# Nanobody mutants against a nicotinamide-nucleotide amidohydrolase family protein

Target, from Pseudomonadota: MTFDTRDLARQLGAELLQRHWRVGTAESCTGGMVAAAVTDIAGSSGWFDEGLVTYANSSKERLLQVSATLLSQYGAVSQPVVEAMVAGVLARGADLALATSGVAGPDGGTADKPVGTVWFAWGSTRGIHSEVQYFSGDRQAVRDQATIHALQGALEHLSKSTV

Starting nanobody, numbered sequentially like the target: DVQLVESGGGLVQPGGSLRLSCAASGRTDGIYNMGWFRQAPGKEREFVVAILGTGFTLDAVSLEGRFTISRDNAKNTVYLQINSLRPEDTAVYYCASQVPSEKSSTDDEESYAYWGQGTLVTVSS

The two are predicted to dock like this:
């Protein structure tokens, strides 16, 4: 747990409490690290809904209703899949959803999706935003950076909300 | 590659309802999210609703749930149901579709690759 993740989680909690919102997470490559950072904050039960670790593709299908067609066509580390993961978390009742899916390494990379590739999505009533990041470093460095980015993106999504 | 054709626009009284259609044709295997935007006279084009490939729907909060998107996969067609129409809903309505890119947002028109020509909705008594 880095200093940045604790401060980001604290800020996220303050913003969500102000809105009477709860965040839900769907994590693949980060393995629950985002949910862990969130729950490290005392009182997080007031603004955290649920964390799902959908590591296998079948878990994404069963828990989040990500279609087998999207998974076969684009792979798990892709924009359509991470957006579908967020949609699944929102459909389960979260006010804010975030999702991570990526290649943390050291194996599993391809020319198209090298090690360090992580897709993110964030969603609420405003809509769904998604982006890819290409992190450097070893497996733990990729997962740490992805956790930070997921929390930063959640704050950024909330800052664009005017209603 | 992909062609989007809107239909169903016209003149309607305040409080009325209208259903717009958007038929997709061509190489539709590359599209996954569809949305509706509108442009009122003298204003910028704005987001109305979107439907993800999964069937999950999103709408602009300012429209108070009066706009509903749905999809008929067998016909490659999305629909926009507009209820409780108000004079400020007068606009050209555009259907649009997304393809994968490195950064996107369902409410940002720059995230949409394919656009229809638009259909005019006029709300007046």

All structures and binding effects here are predicted by computation, and none is measured.

## G30N and L58Y

Think of G30N with L58Y as a predicted downgrade from the parent, the best design so far. In CDR1, Asn30 only grazes target Tyr74, as glycine did. In CDR2, Tyr58 keeps leucine's packing on target Gly127 and Ile128 and adds Leu90 and Thr125, so the contacts do not explain the loss. The parent stays.

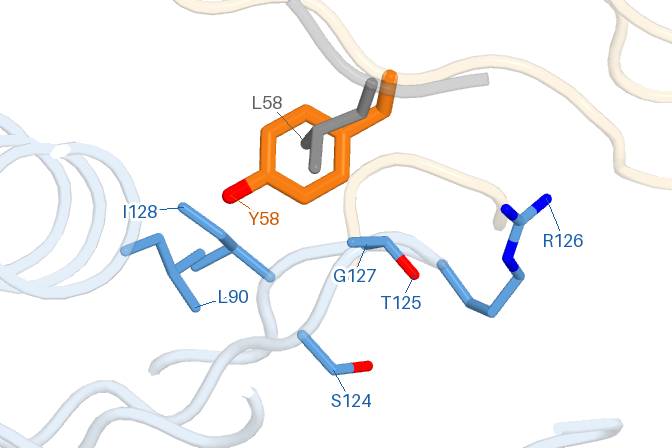
L58Y near target Leu90, Thr125, Gly127 and Ile128, with the old side chain gray, the new one orange and target residues blue. Only one of the repeated predictions is pictured each time, with dashes for its possible hydrogen bonds; some don't hold up in repeat predictions, and the text doesn't count them.

## T54S and K103R

Once T54S and K103R are in the sequence, predicted affinity is higher. CDR2 Ser54 loosens threonine's contact with target Ala84. In CDR3, Lys103 only packed on target Glu131, whereas Arg103 also forms a salt bridge with it and hydrogen-bonds to His129. Arginine's broad charged tip may suit this strand, though the pair shares the credit. Both mutations carry forward.

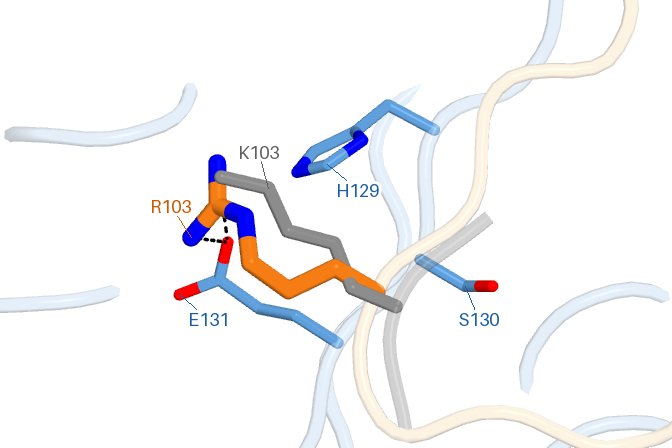
K103R beside target His129, Ser130 and Glu131.

## E102P and R103K

With E102P and R103K in place, the binder is predicted to match the parent. Pro102 loses glutamate's hydrogen bond to target Tyr134 but keeps the backbone pairing with Val132. Lys103 gives up the salt bridge and the His129 hydrogen bond while still packing there. These polar side-chain contacts appear dispensable in this combination. The parent stays.

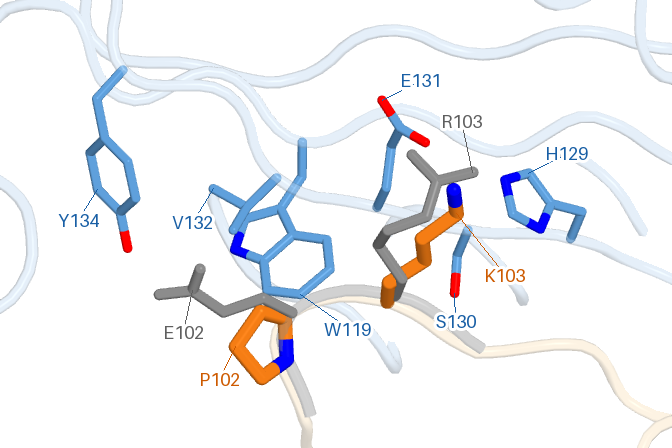
E102P and R103K along target His129, Glu131, Val132 and Tyr134.

## S104H and T106N

If the binder takes on S104H and T106N in CDR3, its predicted engagement is impaired. His104 gains a hydrogen bond to target Glu83 but loses serine's backbone bond to His129. Asn106 keeps its hydrogen bonds to target Ile128 but packs on Gly127 instead. Binder Tyr32, Glu102 and Ser105 also lose hydrogen bonds, suggesting a wider disturbance. Neither mutation is kept.

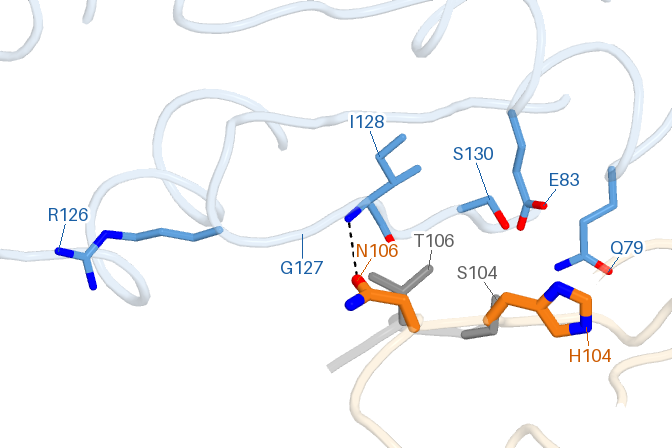
S104H and T106N near target Gln79, Glu83, Gly127, Ile128 and Ser130.

## N33L and F56N

Think of N33L with F56N as a downgrade to modelled binding. In CDR1, leucine cannot supply Asn33's hydrogen bond to target Glu83. In CDR2, Phe56 covered target Ala87, Leu90 and Ile128, while the smaller, polar Asn56 reaches only Ala87. Either mismatch could account for the loss, and both mutations are dropped.

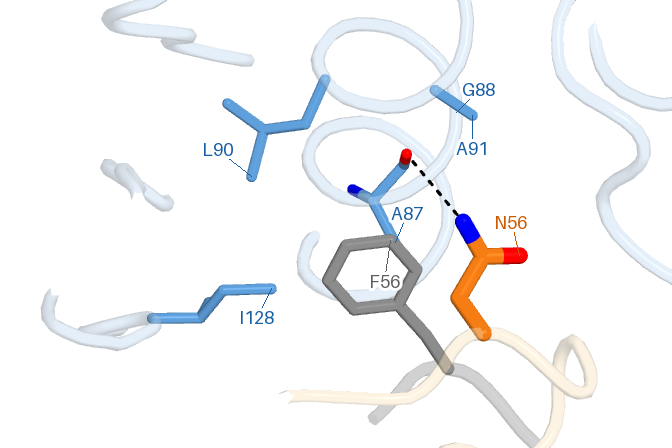
F56N facing target Ala87, Leu90 and Ile128.

## G53L and S105T

Once G53L and S105T are in the sequence, computed affinity rises. CDR2 Gly53 had no lasting target contact, whereas Leu53 packs on the helical residues Leu70, Tyr74 and Pro80. CDR3 Thr105 retains serine's hydrogen bond to target His129. Covering the nonpolar patch is a plausible source of the gain, although leucine is not tested alone. This mutant becomes the parent.

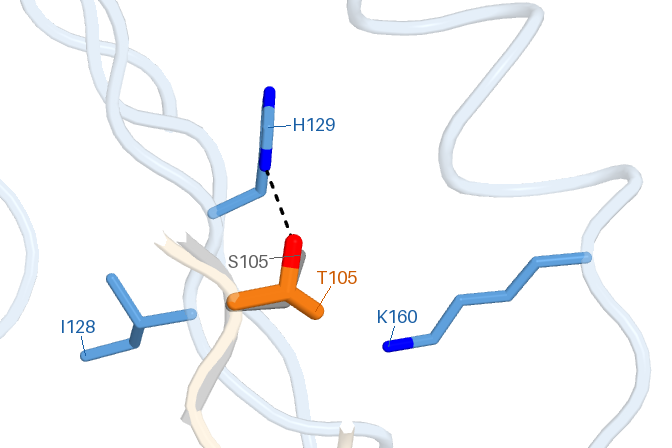
S105T beside target Ile128 and His129.

## Y32Q and L58Q

With Y32Q and L58Q in place, the binder roughly equals the parent in predicted binding. CDR1 Tyr32 packed on target Gln79, Pro80 and Glu83 and hydrogen-bonded to Glu83, while Gln32 only brushes that surface. Gln58 exchanges packing on target Ile128 for a hydrogen bond to the Thr125 backbone, which may compensate. The parent stays.

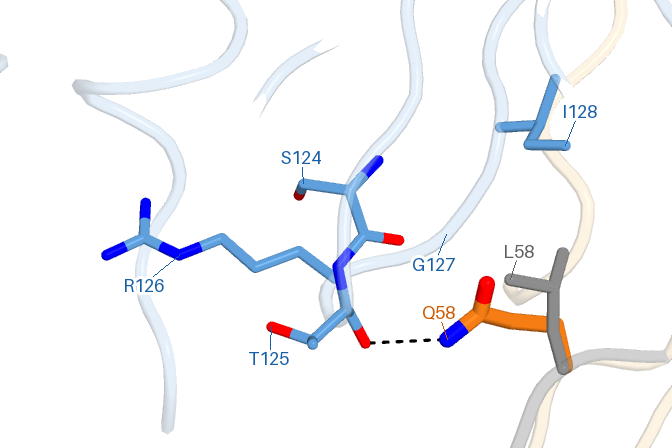
L58Q near target Thr125, Gly127 and Ile128.

## L52K and T105M

If the binder takes on L52K and T105M, its predicted engagement is severely impaired. CDR2 Leu52 lay lightly against target Glu83 and Ile128, and methionine lacks the hydroxyl with which Thr105 can bond to His129. The mutant cannot be placed reliably on the target, so its contacts and the cause remain uncertain. Both mutations are dropped.

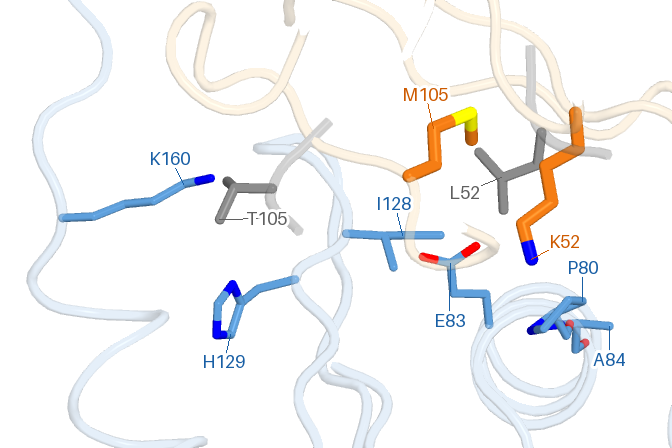
L52K and T105M overlaid on the parent's pose, near target Glu83, Ile128 and His129.

## L53K and F56Y

Think of L53K with F56Y as about neutral for predicted binding. Tyr56 preserves the aromatic packing on target Ala87, Leu90 and Ile128. Lys53 merely skims target Leu70 and Tyr74, so leucine's close fit is not essential in this pairing. The contacts show nothing that offsets it. The parent stays.

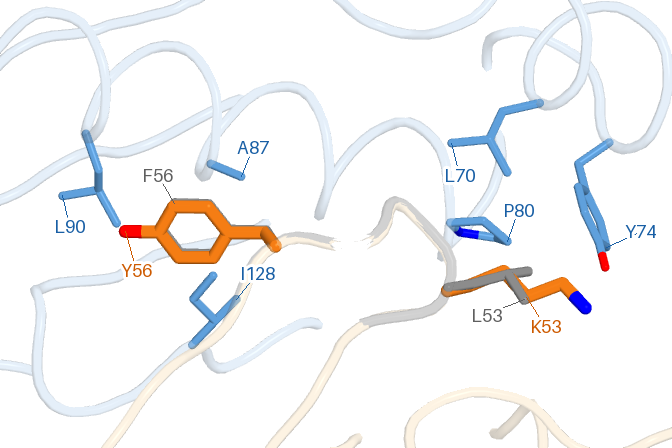
L53K and F56Y near target Leu70, Tyr74, Pro80, Ala87, Leu90 and Ile128.

## L53G and R103K

Once L53G and R103K are in the sequence, predicted affinity is lower. Gly53 leaves target Leu70, Tyr74 and Pro80 without leucine's packing, and Lys103 loses the Glu131 salt bridge. Since R103K was tolerated alongside E102P, removing the side chain at 53 is the likelier cause. Neither reversion is kept.

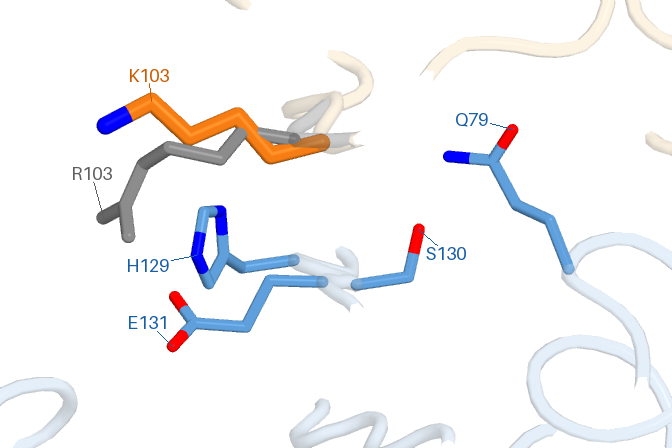
R103K next to target His129, Ser130 and Glu131.

## S101G and E102P

With S101G and E102P in CDR3, the binder is expected to perform like the parent. Gly101 keeps serine's backbone hydrogen bond to target Gln79. Pro102 again drops the Tyr134 bond while staying paired with Val132, suggesting that the backbone does most of the work here. The parent stays.

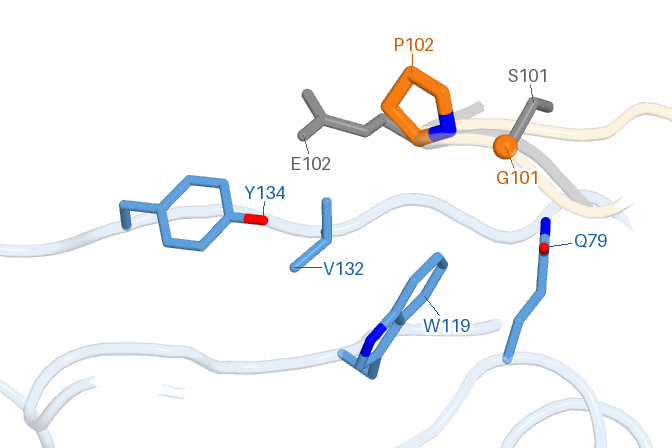
S101G and E102P near target Gln79, Val132 and Tyr134.

## S101R and S104F

If the binder takes on S101R and S104F, its modelled engagement is preserved. Arg101 loses the backbone bond to target Gln79, but binder Gln98 gains a hydrogen bond there. Phe104 retains serine's backbone bonds to target His129 and Ser130, so bulk alone probably does not explain the earlier His104 mutant. The parent stays.

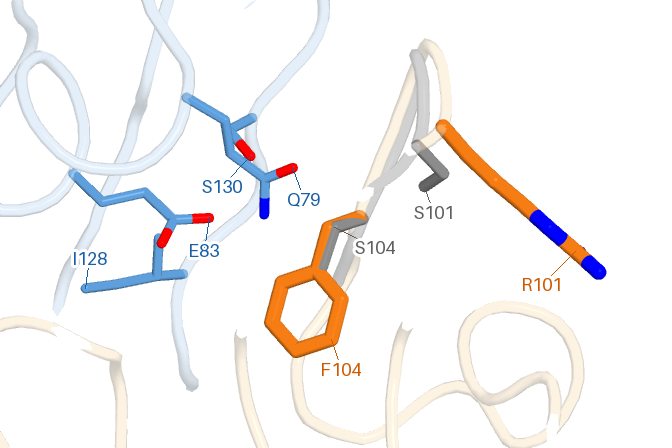
S101R and S104F near target Gln79, Glu83 and Ser130.

## S54L and S101Q

Think of S54L with S101Q as a predicted step down in binding. Gln101 keeps the backbone bond to target Gln79. Leu54 packs on target Leu70 and Ala84, which serine only grazed, but binder Leu53 loses Tyr74 and Pro80, and Arg103 loses its packing on His129. The adjacent leucines may compete for space. Neither mutation is kept.

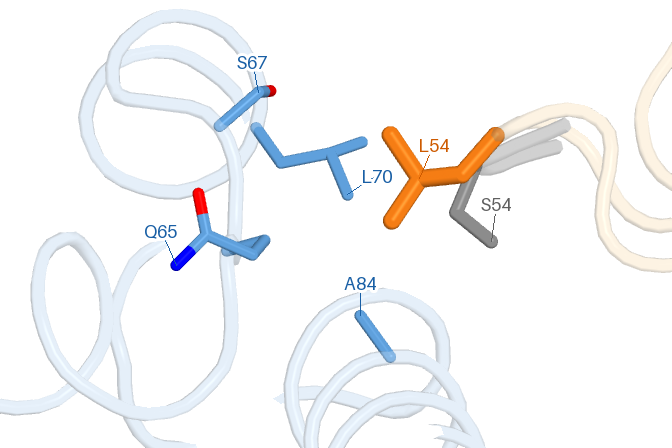
S54L beside target Leu70 and Ala84.

## L53D and L58K

Once L53D and L58K are in the sequence, predicted affinity is far lower. Asp53 gives up leucine's packing and only brushes target Leu70. Lys58 leaves Ile128 for the target's Thr125–Gly127 loop, and binder Thr106 also stops packing on Ile128. A short, charged aspartate may suit the nonpolar patch less than lysine's long stem did, though either mutation could be responsible. Both are dropped.

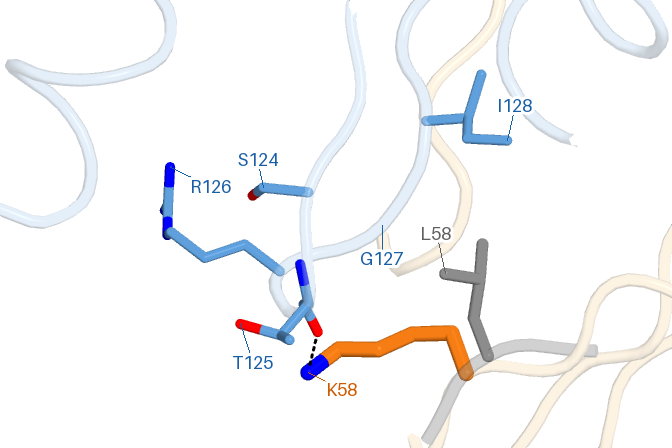
L58K along target Thr125, Arg126, Gly127 and Ile128.

## N33R and S104H

With N33R and S104H in place, the binder is predicted to fall far short of the parent. The mutations replace Asn33, hydrogen-bonded to target Glu83, and Ser104, paired with the target's strand. No dependable bound pose emerges, so the contacts offer no explanation, but the prospect of pairing arginine with Glu83 does not rescue this mutant. The parent stays.

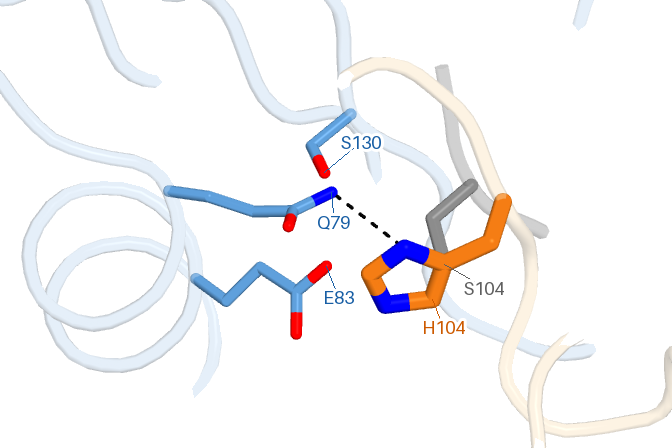
S104H near target Gln79, Glu83 and Ser130.

## The final design

The best design carries G53L, T54S, K103R and S105T. It is predicted to bind far better than the starting nanobody, with a confidently modelled interface.

Final sequence: DVQLVESGGGLVQPGGSLRLSCAASGRTDGIYNMGWFRQAPGKEREFVVAILLSGFTLDAVSLEGRFTISRDNAKNTVYLQINSLRPEDTAVYYCASQVPSERSTTDDEESYAYWGQGTLVTVSS

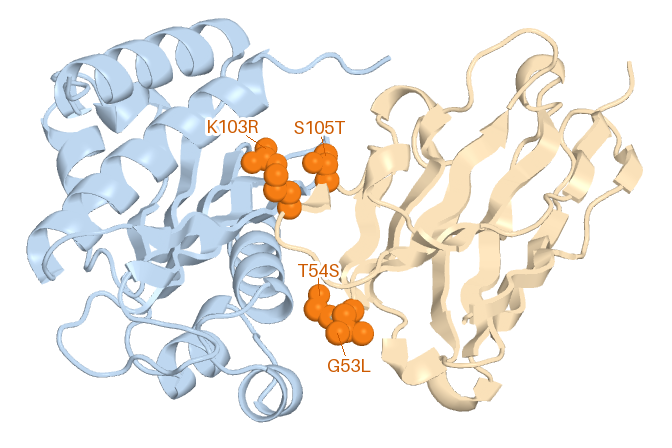
The whole final complex, with the target pale blue, the binder pale orange and side chains that differ from the start as orange spheres.

## What this target wants from a binder

The predictions favor a CDR3 whose backbone pairs with the target's Ile128–Val132 strand through binder positions 102, 104 and 106. Along it, they favor Arg103 opposite Glu131, though lysine can be tolerated, a small hydroxyl side chain at 105 for His129, and Thr106 on Ile128. Positions 101 and 102 appear more permissive.

Against the target's helices, they favor binder Leu53 on Leu70, Tyr74 and Pro80, a small neighbour at 54, an aromatic ring at 56 over Ala87 and Leu90, and Asn33 bonded to Glu83. Leucine or glutamine can serve at 58, beside the target's loop.

Mutants predicted to bind worse carry glycine or aspartate at 53, leucine at 54, asparagine at 56, tyrosine or lysine at 58, leucine or arginine at 33, histidine at 104, or L52K with T105M. Because all mutations come in pairs, these are cautions rather than individual verdicts, as are the partner mutations G30N, S101Q and T106N.